Substitutions in a minibinder against a bacterial DNA methyltransferase

The target was a bacterial methylated-DNA--protein-cysteine methyltransferase.

Target sequence: MKTKKTDVFSHVGSIYSSPLGDIRLVADAEALTGLWFIGQKYEGGTVDLEAVRYESNAVLLQARRWLDAYFAGENPSLDGLPLHLQGSLFRKTVWKLLCSIPYGEVRTYQSLALAAAKLLGKERMAAQAVGNAIGHNPISIIIPCHRVVGTTGFLTGYAGGLEKKKWLLAHEGVTIDGSDKIRLQR

Starting binder sequence: NRELEELFAELTPEGRREFFREARRIRERHRRAREARGRPYSEHERAEARRDLENDLIEAAQELLLEQ

Here is the predicted structure of the unmutated complex.
């Protein structure tokens, strides 16, 4: 019988070695709360990284298995890997929309802005606001912000850097030409 | 910024007051991040920081419009 209190707000973390460098994984007792390339823009999100204890839990193990499958070239399901997202309703709406972009496909910032407007009952949404929410994605790869491109197919930004974005897209079978441009389907 | 001006124009007077309060908090956060890094920004880093600030302000205006 355990006599210790369980700290409901404790975060645990582990470092995952990937082909793109080290990844910081962070979870609470029930769900993944963060996935960042070490040193990426906005690493940590709203999590106090200094308070994270580096020890395993079931969520971190599930996230590591997901990454193993993804980097092996599979398209793993999110079933059984719960996420806890911290952010405004606007940001969480955008992040949910990202999750609907299929493996090996891309969408434009403008198409996501139109989809977000529809979900939130508005006639339009500022694409720059949507792009900013995308850049603050707290769970890289799993929430696939790398699958979003500019309206002409140019790779414009990624919190982990354009080289990682290119790698992830190519890994998923997306063809990128020598000008860092993707041919958009109709 | 033209996009920010368009969003701001759509805000109610109440929303504009809230935007100015939020914009002050955003600018202060960016100032503190610049000071905490301990070295001057390069020209590229300065341009990036300006775009980041712009984007945060645009998102703040967009979020306030959703509340209206």
């Amino acid at each position: 019988m355990k006599t210790k209190k369980t700290d409901v707000f404790s975060h645990v973390g582990s470092i995952y070695s990937s082909p793109l460098g080290d990844i910081r994984l962070v979870a609470d007792a029930e769900a993944l709360t963060g996935l960042w390339f070490i040193g990426q823009k906005y690493e940590g999100g709203t999590v106090d990284l200094e308070a994270v204890r580096y020890e395993s839990n079931a969520v971190l193990l599930q996230a590591r298995r997901w990454l193993d499958a993804y980097f092996a070239g599979e398209n793993p399901s999110l079933d059984g890997l719960p996420l806890h997202l911290q952010g405004s309703l606007f940001r969480k709406t955008v992040w949910k929309l990202l999750c609907s972009i299929p493996y090996g496909e891309v969408r434009t910032y403008q198409s996501l802005a139109l989809a977000a407007a529809k979900l939130l009952g508005k006639e339009r949404m500022a694409a720059q606001a949507v792009g900013n929410a995308i850049g603050h994605n707290p769970i890289s790869i799993i929430i696939p912000c790398h699958r979003v491109v500019g309206t002409t197919g140019f790779l414009t930004g990624y919190a982990g850097g354009l080289e990682k974005k290119k790698w992830l897209l190519a890994h998923e079978g997306v063809t990128i030409d020598g000008s860092d441009k993707i041919r958009l389907q109709r | 910024n033209r996009e920010l001006e368009e969003l701001f124009a759509e805000l109610t007077p109440e929303g504009r007051r809230e935007f100015f309060r939020e914009a002050r908090r955003i600018r202060e956060r960016h100032r503190r991040a610049r000071e905490a890094r301990g070295r001057p920004y390069s020209e590229h880093e300065r341009a990036e920081a300006r775009r980041d600030l712009e984007n945060d302000l645009i998102e703040a205006a967009q979020e306030l419009l959703l509340e209206q």

The structures and binding effects described here, however believable, were computed rather than measured.

The first candidate carried p.Asn55Gly in the binder's third helix, and its predicted affinity was essentially unchanged. Asn55 had rested against target Asn132 and made a backbone hydrogen bond to it. Glycine gave up the packing but kept the bond, while binder Asp56 gained a hydrogen bond to target His136, among other shifts. The side chain seemed dispensable, but the starting sequence remained the working design.

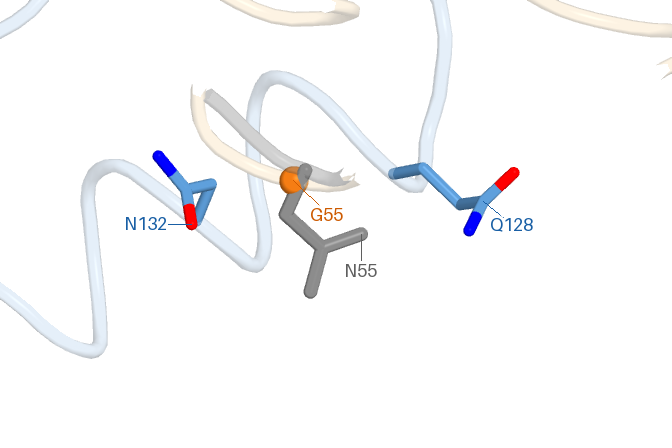
The p.Asn55Gly substitution beside target Gln128 and Asn132, with the old side chain gray, the new one orange and target residues blue. Each close-up shows one of several predicted models, with close polar atoms joined by dashes; the discussion ignores those that don't recur across predictions.

With p.Glu48Leu, also in the third helix, the binder was predicted to bind far more weakly. Glu48 had formed a salt bridge with target Lys41, which an uncharged leucine cannot do. The binder adopted a different pose, with Leu48 against target Asp48, suggesting that the charge pair had helped to position it.

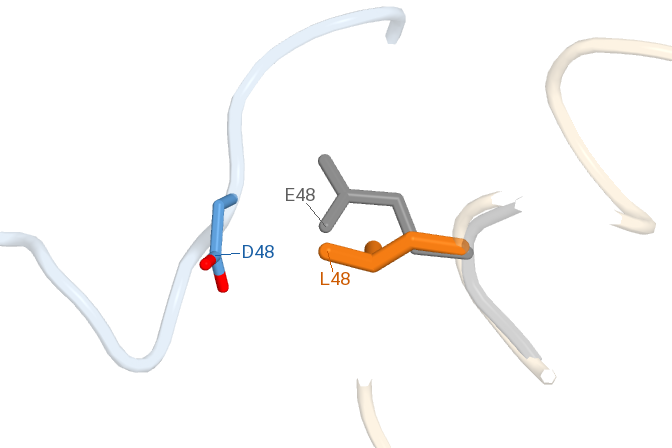
The p.Glu48Leu substitution near target Asp48, with the old binder laid onto the new pose.

Next came p.Glu5Asp in the first helix, which scored above the working design. It kept the negative charge on a shorter side chain. Neither residue touched the target consistently, so the contacts did not explain the gain. Asp5 was carried forward.

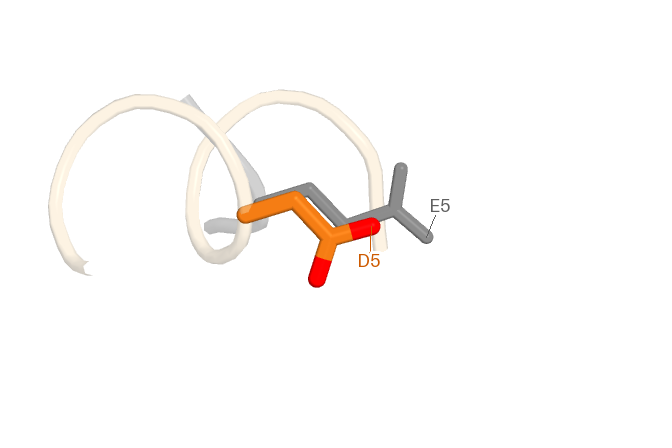
The p.Glu5Asp substitution, with no target residue close enough to be drawn.

Nearby, p.Glu3Tyr gave a much lower predicted affinity. In the working design, Glu3 lay against Ala126 in a target loop, whereas tyrosine leaned on target Gln128. The bulky ring may have fitted poorly, or the negative charge may have been missed near target Arg124. Glu3 stayed.

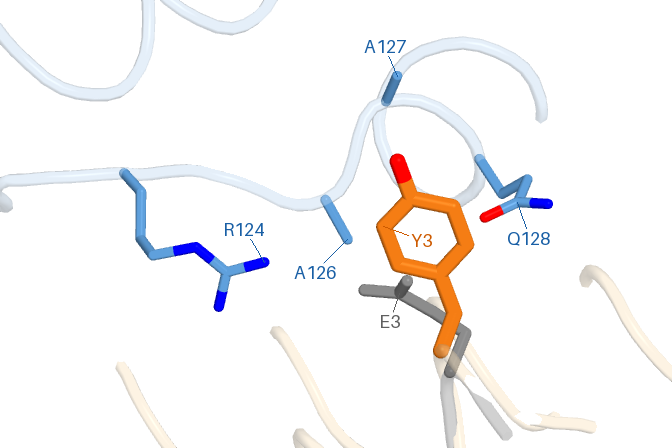
The p.Glu3Tyr substitution with target Arg124, Ala126, Ala127 and Gln128.

The candidate with p.Arg37Leu, in the second helix, was predicted to bind more tightly. A positive side chain became a hydrophobic one, but neither had a lasting contact with the target, leaving the cause unclear. Leu37 joined Asp5 in the working design.

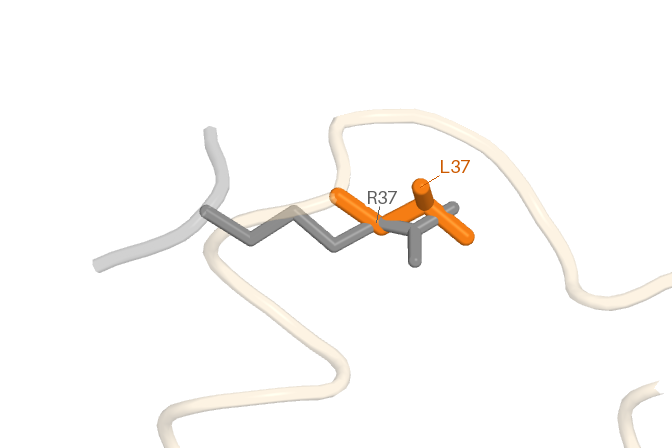
The p.Arg37Leu substitution, with no target residue within drawing range.

Toward the end of the third helix, p.Leu65Val scored about level with the working design. Both leucine and the smaller valine only grazed target Lys122, so there was probably little to lose there. Binder Leu7 also slipped off target Ala126 without evident cost. This candidate was not adopted.

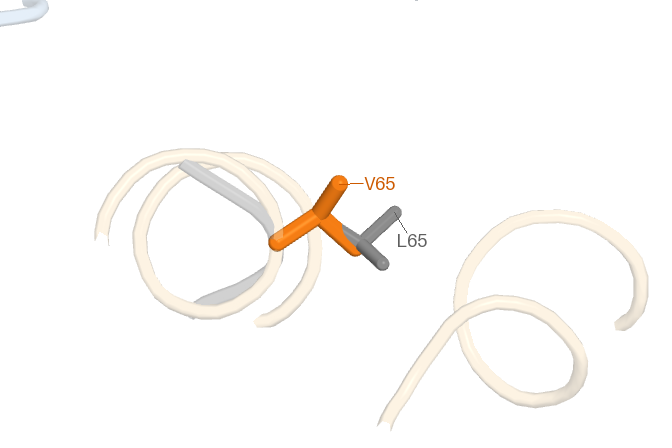
The p.Leu65Val substitution, with no target residue near enough to be shown.

One position along, p.Leu66Phe scored far below the working design. Leu66 had nestled among target Phe90, Leu120, Met125 and Lys122, a largely hydrophobic patch. Phenylalanine kept Leu120 and reached target Leu89, but lost the rest. Its large, flat ring apparently could not sit where the branched leucine had.

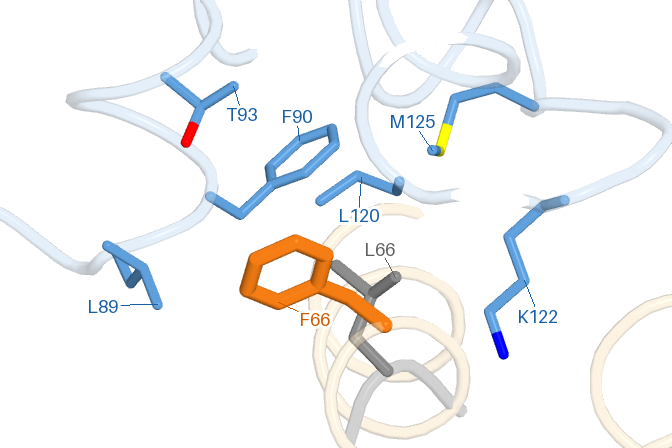
The p.Leu66Phe substitution among target Leu89, Phe90, Thr93, Leu120, Lys122 and Met125.

Going smaller with p.Leu66Ala left predicted affinity far lower, and the binder could not be placed reliably on the target. A methyl group was presumably too short to span the patch. Together, these two candidates suggested that size and shape mattered here as well as hydrophobicity, and Leu66 was retained.

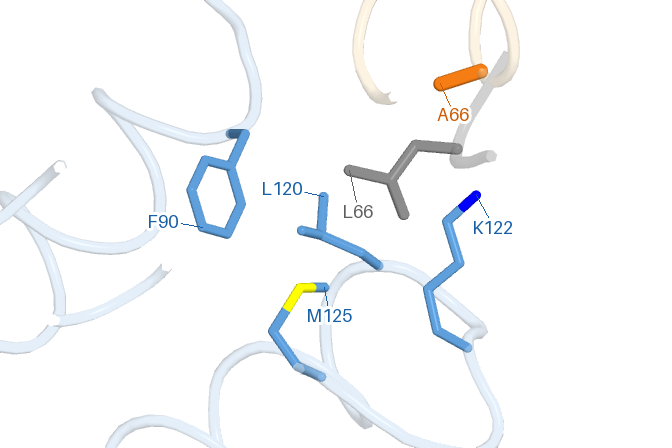
The p.Leu66Ala substitution with target Phe90, Leu120, Lys122 and Met125.

A charge reversal in the third helix, p.Glu63Arg, was predicted to bind much more weakly. Glu63 had hydrogen-bonded to target Ser88 while lying against Phe90. Arginine merely brushed Ser88, and binder Glu3 lost its salt bridge to target Arg124. Unlike glutamate, arginine is a poor hydrogen-bond acceptor, and its charge may have been unwelcome near target Arg91.

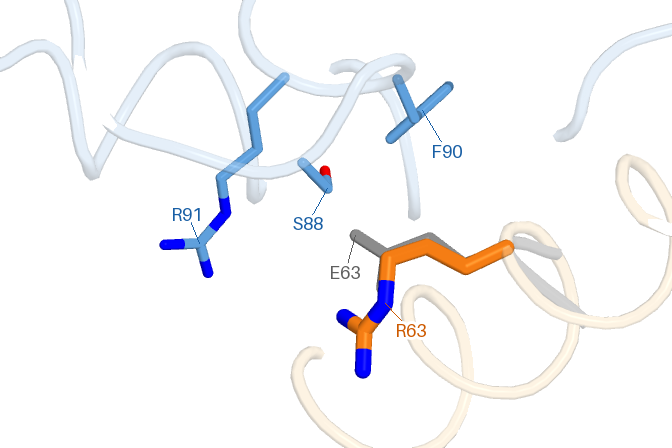
The p.Glu63Arg substitution with target Ser88, Phe90 and Arg91.

The pair p.His30Phe and p.Glu59Gln scored well below the working design, a large drop. Position 30, in the second helix, had no stable target contact before or after. In the third helix, Gln59 preserved glutamate's packing on target Phe90, Arg91 and Ala129 and its hydrogen bond to Asn132, but lacked the charge for the salt bridge to Arg91. The Glu3 bridge to target Arg124 and the Asn55 backbone bond to target Asn132 also disappeared. The missing charge was a plausible cause, although neither substitution was tested alone.

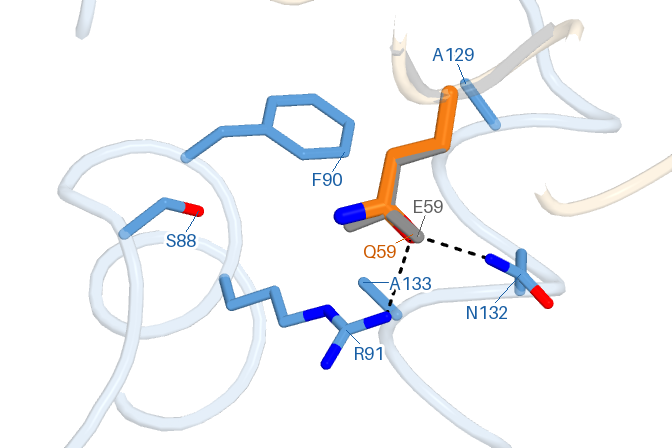
The p.Glu59Gln substitution with target Ser88, Phe90, Arg91, Ala129, Asn132 and Ala133.

For p.Glu63Lys, predicted affinity was far lower, and no dependable binding arrangement emerged. Like arginine, lysine put a positive charge where glutamate had engaged target Ser88 and Phe90. Both results fitted a preference for an acidic hydrogen-bond acceptor, though no neutral residue was tried.

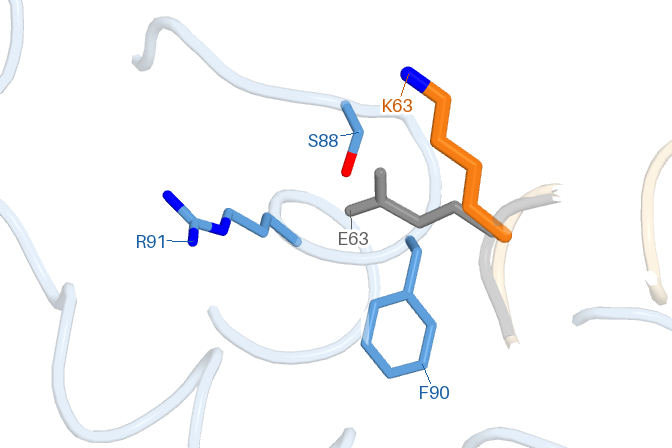
The p.Glu63Lys variant laid onto the earlier design's pose, with target Ser88, Phe90 and Arg91.

Combining p.Glu10Leu with p.Glu59Arg gave a candidate predicted to bind far more weakly, with an uncertain placement. Glu10, in the first helix, had only skimmed target Arg124 in the working design, whereas Glu59 had paired with target Arg91. Arginine facing arginine could have turned attraction into repulsion, but the two substitutions' effects could not be separated.

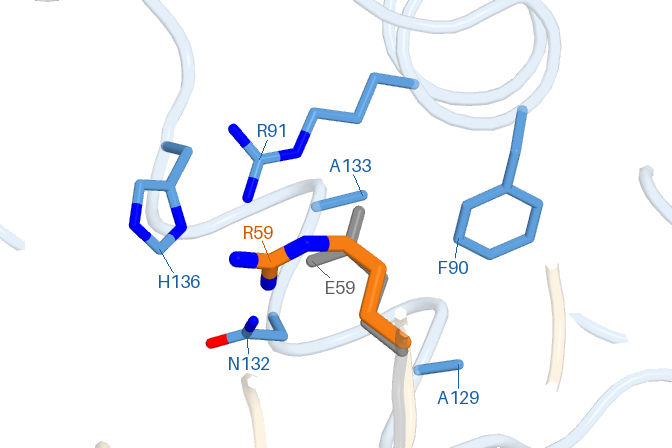
The p.Glu59Arg substitution laid onto the earlier design's pose, with target Phe90, Arg91, Ala129, Asn132, Ala133 and His136.

Another pair, p.Leu7Asp and p.Ile58Arg, scored far below the working design and yielded no trustworthy complex. Leu7 in the first helix had covered target Ala126, and Ile58 in the third had rested on target Gln128 and Ala129. Charged groups are costly to bury against alanines, so either substitution, or both, could have been responsible.

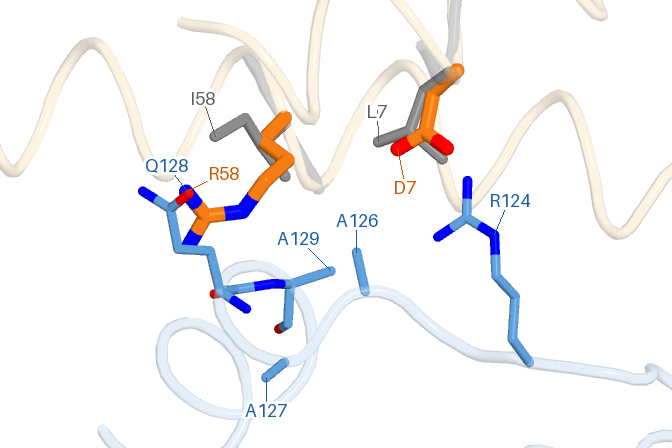
The p.Ile58Arg and p.Leu7Asp substitutions laid onto the earlier design's pose, with target Arg124, Ala126, Ala127, Gln128 and Ala129.

Predicted affinity hardly moved with p.Glu10Gln. The neutral amide lost glutamate's glancing contact with target Arg124, which suggested that this charge contributed little. The working design kept Glu10.

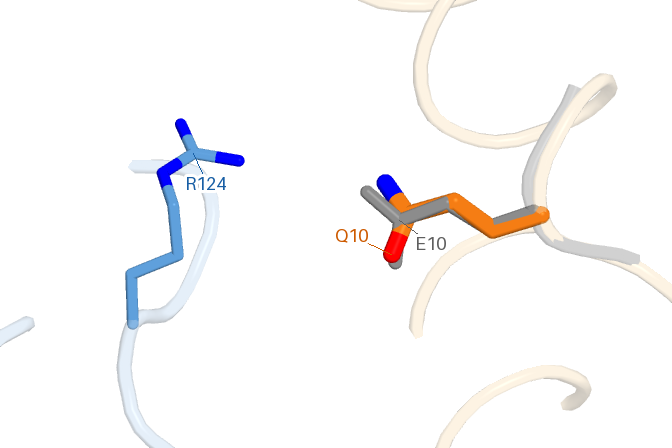
The p.Glu10Gln substitution near target Arg124.

In the third helix, p.Asp52Gln brought a far lower predicted affinity, and the binder's position became doubtful. Asp52 had formed a salt bridge with target Lys41, the same partner as Glu48. Glutamine is longer and uncharged, so it probably could not replace that attraction.

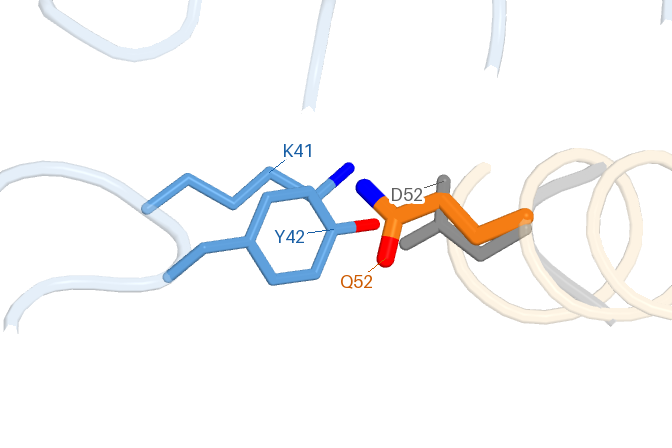
The p.Asp52Gln variant laid onto the earlier design's pose, with target Lys41 and Tyr42.

Then p.Glu48Leu was tried on the working design containing Asp5 and Leu37, and it scored far below that design. The salt bridge to target Lys41 vanished, and leucine found no regular partner. Binder Glu3 and Leu7 also lost their respective holds on target Arg124 and Ala126. A large loss in both backgrounds strengthened the case for an acid at position 48.

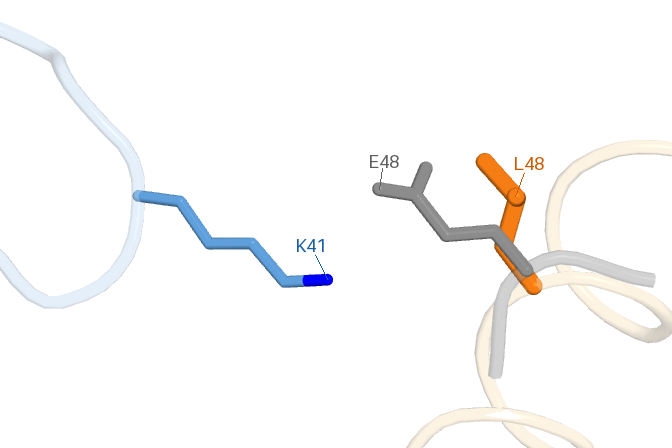
The p.Glu48Leu substitution near target Lys41.

With p.Ile58Val and p.Leu65Val together, the binder was predicted to bind more tightly. Val58, a carbon smaller than isoleucine, still sat on target Gln128 and Ala129, and Val65 still only grazed target Lys122. The binder's amino end rearranged: Asn1 gained a hydrogen bond to target Gln128, and Glu3 traded its Arg124 salt bridge for hydrogen bonds to the backbone of target Ala127 and Gln128. Leu7 left target Ala126. Since p.Leu65Val alone had made little difference, the gain probably came from Val58 or from the combination. Both were kept.

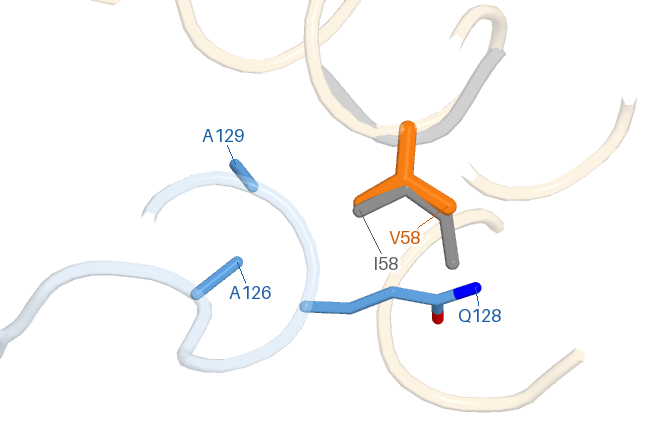
The p.Ile58Val substitution with target Ala126, Gln128 and Ala129.

That candidate was the best overall, carrying p.Glu5Asp, p.Arg37Leu, p.Ile58Val and p.Leu65Val. Its predicted affinity was far higher than the starting design's, and its interface was modelled with confidence.

Final binder sequence: NRELDELFAELTPEGRREFFREARRIRERHRRAREALGRPYSEHERAEARRDLENDLVEAAQELVLEQ

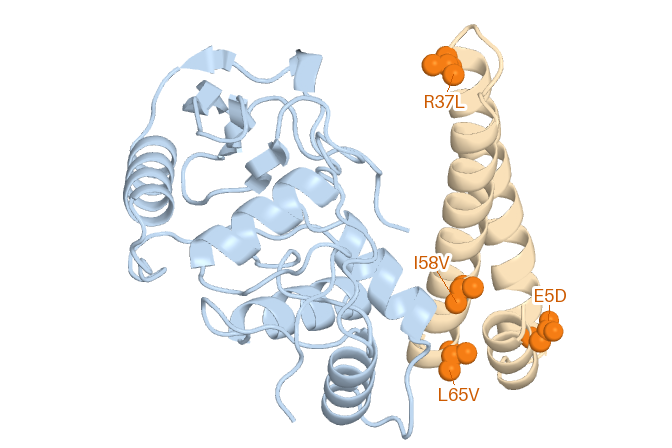
The whole final complex, with the target pale blue, the binder pale orange and side chains that differ from the start as orange spheres.

For this target, the predictions favored an interface carried by the binder's third helix, with acids matched to polar and positive partners. These were Glu48 and Asp52 at target Lys41, Glu63 at target Ser88 and, on evidence from paired substitutions only, Glu59 at target Arg91. They also favored leucine at position 66 against target Phe90, Leu120, Lys122 and Met125, and a compact hydrophobic residue at 58 over target Gln128 and Ala129. Binder Gln62, never varied, lay against the same hydrophobic patch and hydrogen-bonded to the backbone of target Ala126.

The predictions argued against removing or reversing those third-helix charges, putting a ring or an alanine at 66, placing tyrosine at 3, or charging 7 and 58 together. Positions 10, 55 and 65 tolerated the single substitutions tried, while Asp5 and Leu37 were favored for reasons that direct target contacts did not reveal.